A binding site that mixes charged, polar and greasy groups asks a binder to do several kinds of chemistry at once. Covering a hydrophobic patch frees ordered water, but covering a charge or an amide costs solvation unless a partner is waiting. That was the problem for a nanobody (VHH) aimed at a glutamine amidotransferase domain-containing protein from Shewanella. Every structure and every binding outcome described here came from computational prediction rather than measurement.

The target sequence was: MMPVFVVMQTNLQAYGEVHDTLDNRWAGFFIQAGILPIYLPNNLDVATAMLSSDIARGAIFTGGGEYSLDASDTRSQLERLVMDWSVQHGYPLIGVCRGMQAMLLYKGAQLRPCLGQVCAQQQILFCQQVIKVNSYHQFECINIPAEFEVIGTGDNGMVKAVKGKQLSWLAIMWHPERLMPQRKQDLQLFNQFLTQGAVCKD

The starting nanobody was: QVQLVETGGGLVQPGGSLKLSCAASGSLSLFSSVGWYRQAPGKQRELVATMVSTGETASEDSVKGRFTISRDNAKNTVYLQMNSLKPEDTAVYYCNAIDRYYEEYQYWGQGTQVTVSS

The two are predicted to dock like this:
């Protein structure tokens, strides 16, 4: 199994406590994709030490929760640290939903509110094939930086997936962990990208 | 369990105005978005307007410029201001909220009838 750093969601609790959380469906997805998750806590000092340890050479942003446009929260700062680390070392990074938003905004994209993107099933075009996936987002990425190739689109050309042209980056807007059953193609996508950098067949 | 309760529906003449309210039993911070749907007789329920947690809004083209969604976080209440009402706006209006952390979970009110008589 391949070790991969995984950034968790932060949840504010009723009395102001901040907890690191992750949807348990991710664990089932990781094992089927051949991934050993190394969870990064939302603490910059601990995450820095873990990133420096060389125990993993890739990362995943798991999504969940809304992206803060000022990016001043610890989770956003941790994502920036991981993105800097990924760029510096040439290590692969995958972002899911909020994670895609973070990756694209890091390179100068923008977010815009969108309608009709909270649904259990929609058709999108991905790697020139029509696929059925879910959608659970309230914002879309616009003004996609030239460093990225758009490889997935929904209705009216809404961007649903990108890959880095030079960076080992992959980002998708659907939640593969939440599909029942989980798609074998998503499991293969994560494994092949993290091990080989491959995403679309020519 | 979070409950949503709509009020303010009724009968109104074409060109009139109406303001709907949706009281939540808990904090609006529990939601990634709040919104309004409507269902006319014999039709599918359709999205009317939504507001995400950061305050940005979006609305259906047929109501743009006439309907405004707003909220009062201190009162845990969402509003729909409806102006220049038309007979085709006649429907049951539903308050909707989407869970902040598990976006596949939605909360619905019981609905309130809006009738625009010609």
């Amino acid at each position: 199994m391949m070790p991969v750093f995984v950034v968790m969601q932060t949840n504010l609790q009723a009395y102001g406590e901040v907890h690191d959380t992750l949807d348990n469906r991710w664990a089932g997805f990781f094992i089927q994709a051949g991934i050993l998750p190394i969870y990064l806590p939302n603490n910059l000092d601990v995450a820095t030490a873990m990133l420096s340890s060389d125990i993993a050479r890739g990362a995943i942003f798991t999504g969940g929760g809304e992206y803060s446009l000022d990016a001043s929260d610890t989770r956003s700062q941790l994502e920036r640290l991981v993105m800097d680390w990924s760029v510096q070392h040439g290590y692969p990074l995958i972002g899911v939903c909020r994670g895609m938003q973070a990756m694209l905004l890091y390179k100068g994209a923008q977010l815009r509110p969108c309608l009709g993107q909270v649904c259990a099933q929609q058709q999108i075009l991905f790697c020139q094939q029509v696929i059925k996936v879910n959608s659970y987002h309230q914002f879309e990425c616009i003004n996609i930086p030239a460093e990225f190739e758009v490889i997935g689109t929904g209705d009216n050309g809404m961007v649903k997936a990108v890959k880095g042209k030079q960076l080992s980056w992959l980002a998708i807007m659907w939640h593969p962990e939440r599909l029942m059953p989980q798609r074998k193609q998503d499991l293969q996508l994560f494994n092949q990208f993290l091990t080989q950098g491959a995403v679309c067949k020519d | 369990q979070v409950q949503l309760v709509e009020t303010g529906g009724g009968l109104v003449q074409p060109g009139g105005s109406l303001k709907l309210s949706c009281a939540a039993s808990g904090s609006l911070s529990l939601f990634s978005s709040v919104g309004w749907y409507r269902q006319a007789p014999g039709k599918q329920r359709e999205l009317v307007a939504t507001m995400v947690s950061t305050g940005e809004t979006a609305s259906e083209d047929s109501v743009k410029g006439r309907f405004t969604i707003s909220r009062d976080n201190a009162k845990n209440t969402v509003y729909l201001q409806m102006n220049s009402l038309k007979p085709e706006d006649t429907a049951v209006y539903y308050c909707n909220a989407i869970d902040r952390y598990y976006e596949e979970y939605q909360y619905w009110g019981q609905g309130t009838q809006v009738t625009v008589s010609s």

Residues are numbered sequentially along each chain, not by an antibody convention. On the target, the site included helical Arg25 and Arg178, the strand residues Asn11, Leu12, Pro113 and Phe139, and loop residues such as Asp23, Glu66, Leu115, Val118, Tyr136 and Gln138.

The nanobody's three binding loops divided this surface between them. In CDR1, Ser33 hydrogen-bonded to target Gln138. CDR2 and framework Leu47 covered the target's Pro113, Leu115 and Phe139, while CDR3 reached from target Asn11 to the arginines. Each candidate was made from, and compared with, the best design so far, called the incumbent. All mutations were in the nanobody.

The first candidate, Ser32Ala + Ser33Ala + Thr54Ile + Tyr101Trp, was computed to be highly unfavorable. The alanines removed the CDR1 hydroxyls near target Gln138, and Thr54, which had grazed target Phe139, became bulkier. In CDR3, tryptophan replaced a tyrosine that lay against target Asn11 and hydrogen-bonded to the backbone of Leu12. The complex could no longer be modelled reliably, so no single mutation could be blamed.

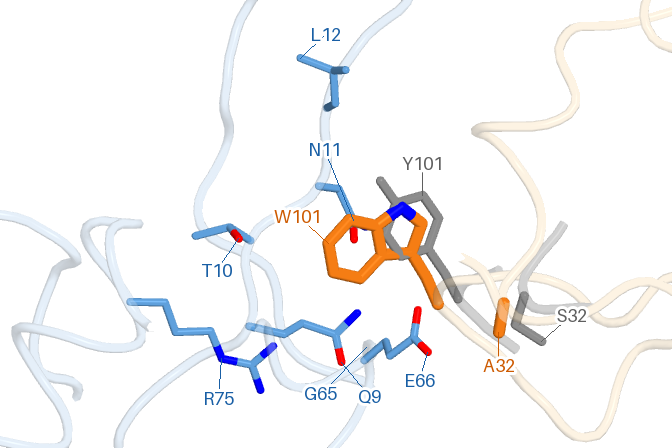
Tyr101Trp and Ser32Ala near target Asn11, Leu12 and Glu66, with old side chains in gray, new ones in orange and target residues in blue. These views use one predicted model apiece and draw its polar contacts as dashes; some don't hold up in repeat predictions, and the text doesn't count them.

With Ser33Asn + Tyr101Leu, the modelled interaction got much weaker. Asparagine can hydrogen-bond, though with a different reach from serine, while leucine has no polar group to offer the backbone of target Leu12. Either change might have mattered, but there was no dependable structure to inspect.

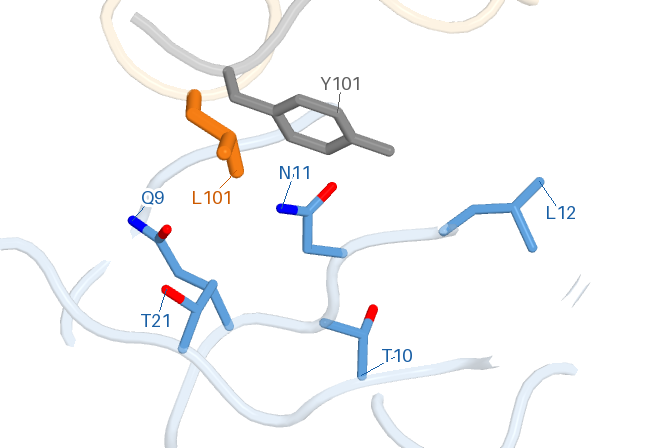
Tyr101Leu beside target Asn11 and Leu12.

Ser33Gln alone was predicted to diminish binding. The short serine had hydrogen-bonded to target Gln138, and with glutamine the nanobody found no well-defined placement. The longer amide may have fitted poorly among the neighbors it had in this design.

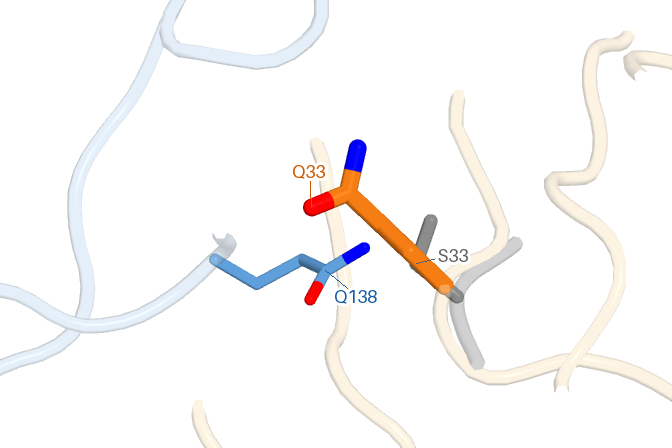
Ser33Gln with target Gln138.

Glu56Ile + Ile98Ala + Glu104Ala left the nanobody far less likely to bind, by the model. Glu56 in CDR2 had rested against target Pro113 and Phe139, Ile98 in CDR3 against Val118, and nearby Glu104 had formed salt bridges with Arg25 and Arg178. No trustworthy complex emerged. Leaving those arginines without that carboxylate was a plausible cost, although the loss of hydrophobic bulk at position 98 or the change at 56 could also have contributed.

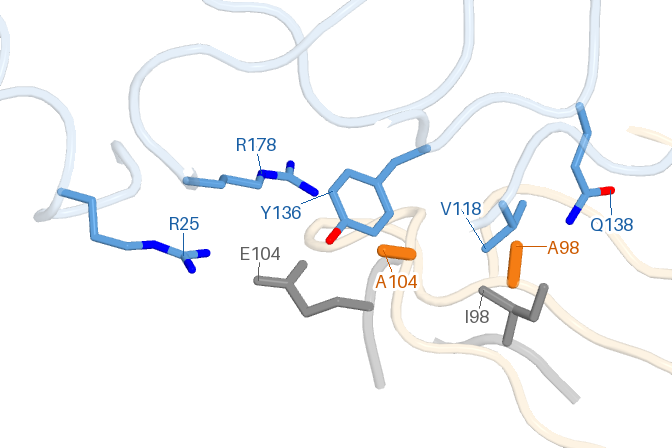
Glu104Ala and Ile98Ala with target Arg25, Arg178, Val118 and Tyr136.

Thr54Ser + Glu103Tyr was predicted to boost binding and became the incumbent. The smaller residue at CDR2 position 54 only brushed target Glu66 and Phe139. In CDR3, Glu103 had contacted target Tyr136 and formed a salt bridge with Arg178, whereas tyrosine gave up that bridge and spread across Val118, Tyr136, His137 and Gln138. Broad contact from a flat ring may have been worth more than the charge pair, though the two mutations were not tested apart.

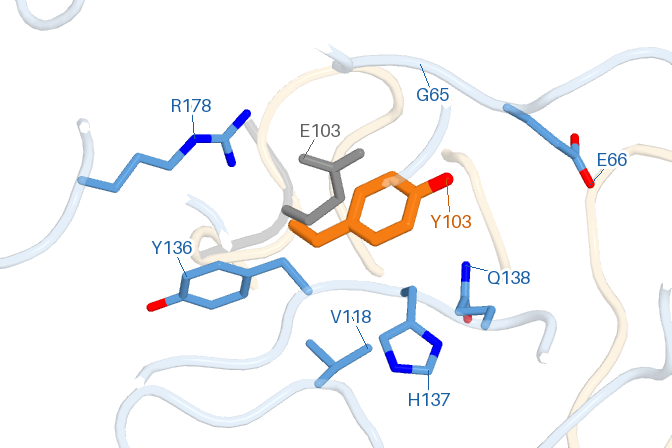
Glu103Tyr among target Val118, Tyr136, His137, Gln138 and Arg178.

Ser33Gln, now made on the new incumbent, was computed to be unfavorable. Replacing the serine that bonded to target Gln138 again left the binding geometry uncertain. The changes at positions 54 and 103 had apparently not been enough to accommodate glutamine.

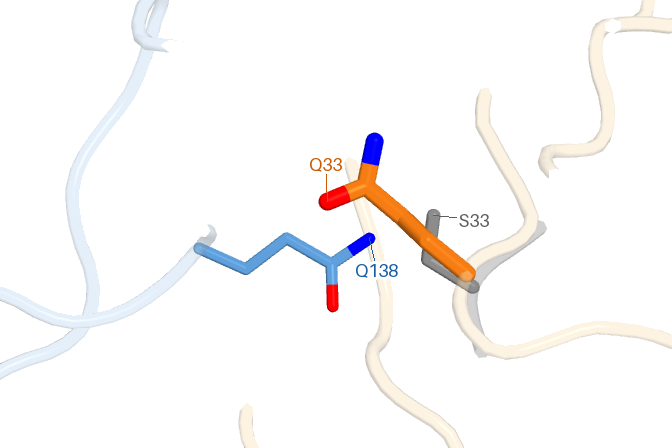
Ser33Gln next to target Gln138.

Ala58Pro strengthened the modelled interaction and was carried forward. At this CDR2 position alanine had reached target Leu115, while proline reached both Leu115 and Pro113. Its nonpolar ring probably suited this hydrophobic patch, and its restricted backbone may also have steadied the end of the loop.

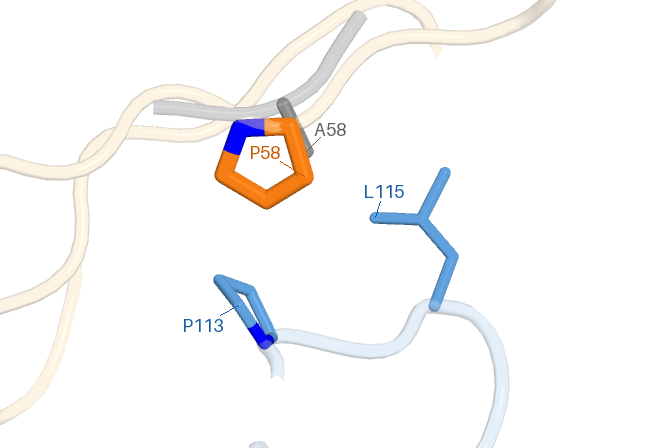
Ala58Pro with target Pro113 and Leu115.

Ser33Gly + Ser53Leu + Tyr102Phe left predicted binding about the same, and the incumbent stayed. The hydrogen bonds from Ser33 to target Gln138 and from CDR2 Ser53 to target Glu66 faded to glancing contacts. In CDR3, Phe102 kept tyrosine's contact with target Asp23 but not with Arg178, and Glu104 came close to the like-charged Asp23. Backbone hydrogen bonds may have compensated: Ser32 switched to its backbone to bond with Gln138, and the backbone of Ser54 engaged Glu66.

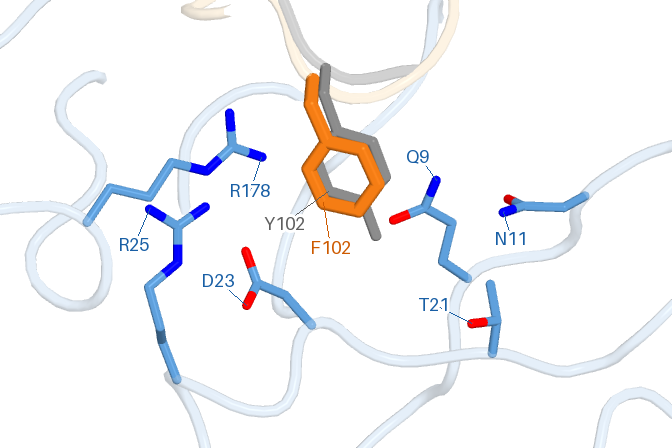
Tyr102Phe near target Asp23, Arg25 and Arg178.

Ser32Gly was computed to be roughly neutral and was not kept. In the incumbent, this CDR1 serine hydrogen-bonded to target Gln138. Glycine did so through its backbone, and the Ser54 backbone gained a bond to target Glu66. The hydroxyl at position 32 therefore seemed dispensable.

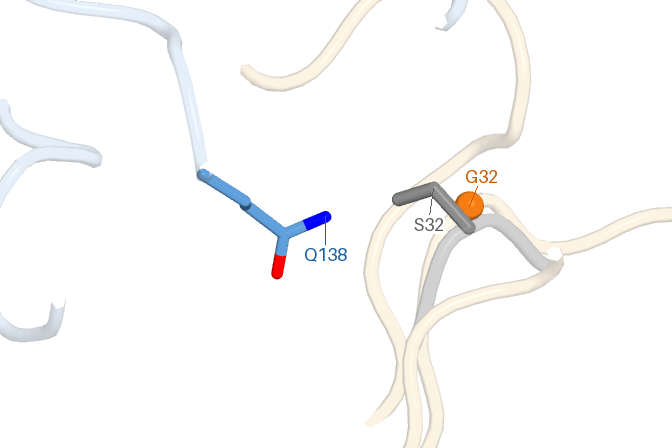
Ser32Gly beside target Gln138.

Tyr102Asn made the nanobody more likely to bind, by the model, and gave a new incumbent. The tyrosine had leaned against target Asp23 and Arg178, while asparagine hydrogen-bonded to Arg178. Nanobody Glu104 also gained contact with that arginine, despite sitting near the negative Asp23. A compact amide, whose oxygen can accept a hydrogen bond from arginine, may have suited this charged corner better than a large ring.

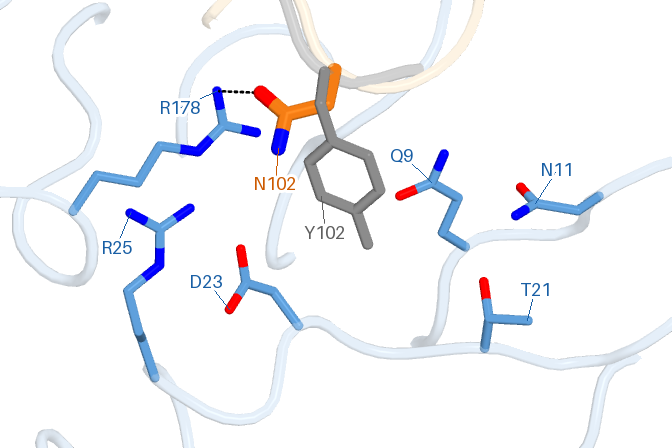
Tyr102Asn with target Asp23, Arg25 and Arg178.

Ser54Thr + Pro58Ala + Tyr101Asn + Tyr103Glu was predicted to diminish binding sharply. Three of these mutations restored starting residues. Position 54 left target Phe139, position 58 lost Leu115, and Asn101 stayed by Asn11 without tyrosine's bond to the Leu12 backbone. Glu103 regained its salt bridge to target Arg178 and bonded to the Gly65 backbone, but gave up the ring's broad contacts. Nanobody Asn102 lost its bond to Arg178, and Ser32 its bond to Gln138. The restored charge pair evidently could not offset the combined losses.

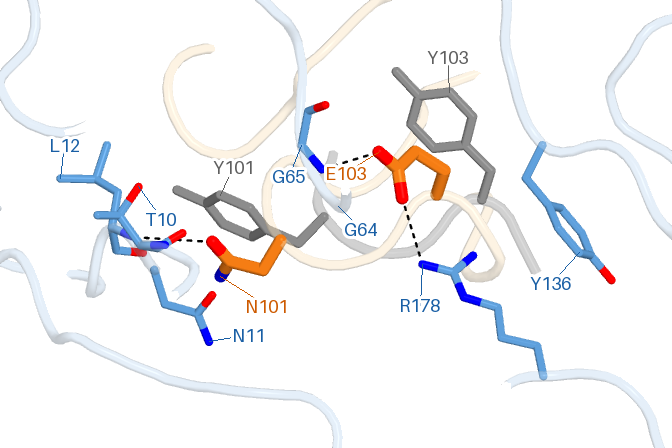
Tyr103Glu and Tyr101Asn with target Asn11, Leu12, Gly65, Tyr136 and Arg178.

The modelled interaction also got much weaker with Ser53Tyr + Tyr101Leu + Asn102Gly. All three replaced hydrogen-bonding residues, whose target partners had been Glu66, the Leu12 backbone and Arg178, respectively. Glycine may also have loosened CDR3, but the predicted complex was too uncertain to separate these effects.

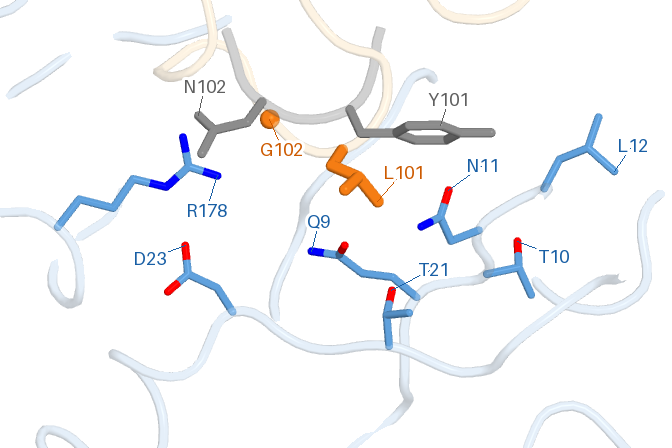
Tyr101Leu and Asn102Gly near target Asn11, Leu12, Asp23 and Arg178.

Ser33Lys + Ser53Ala + Ser54Ala + Tyr101Pro was computed to be strongly unfavorable. It introduced a long, charged side chain at the position facing target Gln138 and stripped the CDR2 hydroxyls near Glu66 and Phe139. Proline also constrained CDR3 where tyrosine had met target Asn11 and Leu12. These were all possible costs, with no reliable placement to distinguish among them.

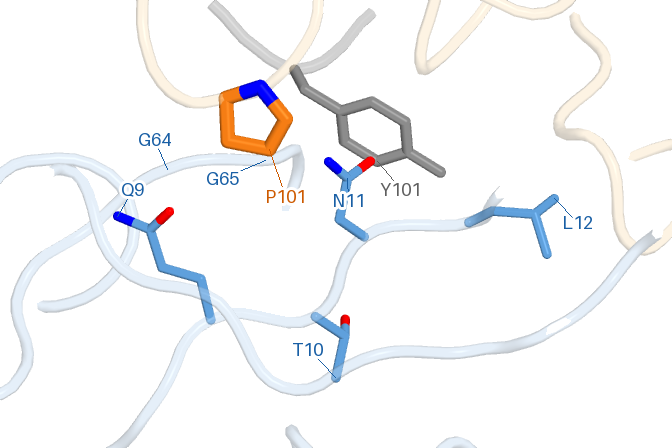
Tyr101Pro near target Asn11 and Leu12.

Ser32Gly + Ser33Gln + Thr50Ile + Tyr101Gln was predicted to boost binding and took over as the incumbent. The Gly32 backbone and Gln33 both hydrogen-bonded to target Gln138, as the serines had, and nanobody Ser53 and Tyr103 now joined them. In CDR2, Ile50 settled against target Leu115, which threonine had only skimmed, and Val52 gained contact with Pro113. Gln101 made only slight contact with target Asn11, so tyrosine and its bond to Leu12 were not essential.

Ser33Gln had twice been computed to be unfavorable alone, which suggested that its effect depended on context. Glycine next door may have let the loop adjust, or isoleucine's hydrophobic contact may have offset a cost. Other positions had also changed since those candidates, so neither explanation was established.

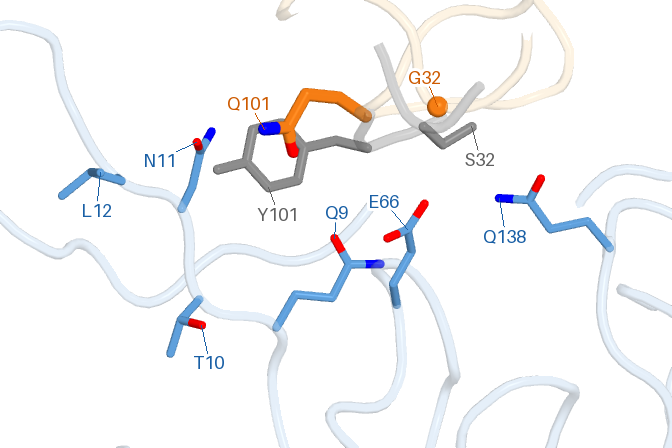
Tyr101Gln and Ser32Gly with target Asn11, Leu12, Glu66 and Gln138.

With Val34Phe + Tyr103Phe + Tyr105Ile, the modelled interaction got stronger, and these mutations were kept. Neither position 34 in CDR1 nor position 105 in CDR3 touched the target consistently, before or after. Phe103 still lay against target Val118, Tyr136 and Gln138, but lost tyrosine's His137 contact and its hydrogen bonds to Glu66 and Gln138. Nanobody Ser53 also let go of Glu66. The contacts did not explain the gain, which might have involved packing within the nanobody.

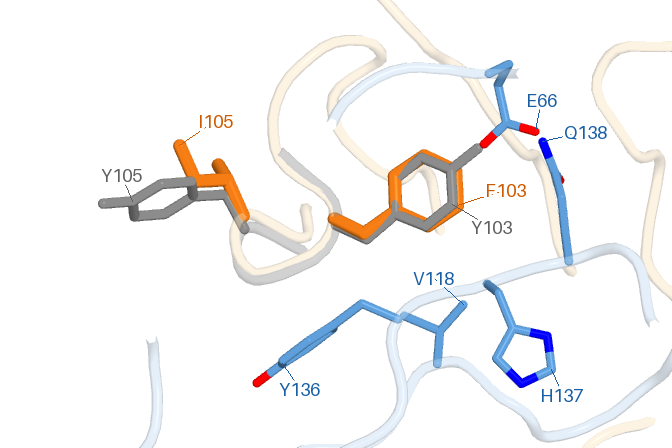
Tyr103Phe and Tyr105Ile with target Glu66, Val118, Tyr136, His137 and Gln138.

That candidate was the best overall, with a confidently modelled interface, and it was predicted to be far more likely to bind than the starting nanobody.

Its sequence was: QVQLVETGGGLVQPGGSLKLSCAASGSLSLFGQFGWYRQAPGKQRELVAIMVSSGETPSEDSVKGRFTISRDNAKNTVYLQMNSLKPEDTAVYYCNAIDRQNFEIQYWGQGTQVTVSS

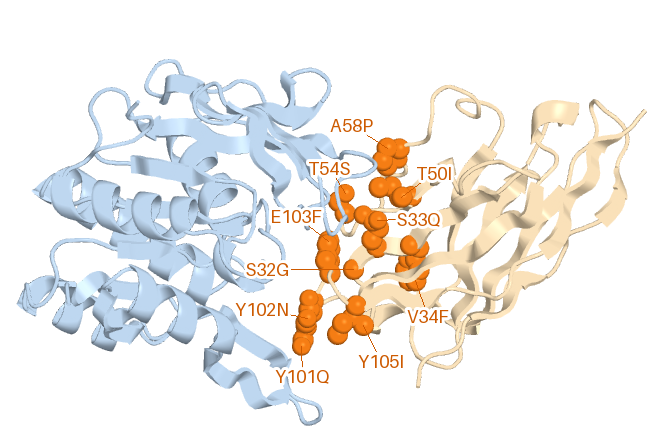
The final complex, with the target in pale blue, the nanobody in pale orange and the side chains that differ from the start as orange spheres.

Against this target, the predictions favored nonpolar cover for Pro113 and Leu115, supplied by nanobody Leu47, Ile50, Val52 and Pro58. They favored an aromatic ring at position 103, lying against target Val118, Tyr136 and Gln138 and needing no hydroxyl, with Ile98 also covering Val118. Target Gln138 drew neutral hydrogen-bonding partners: the backbone at position 32, Gln33 and Ser53. A small serine at 54 sat against target Phe139.

At the charged end, the favored designs all kept Glu104 paired with target Arg25 and Arg178. Asparagine was preferred to tyrosine at position 102, although its bond to Arg178 was not a steady feature of the final model, in which Gln101 hydrogen-bonded to target Asn11.

The predictions argued against glutamine at position 33 as a lone mutation. More tentatively, since these were tested only in combinations, they disfavored removing the charge at 104, returning to glutamate at 103, and placing leucine, tryptophan, proline or asparagine at 101.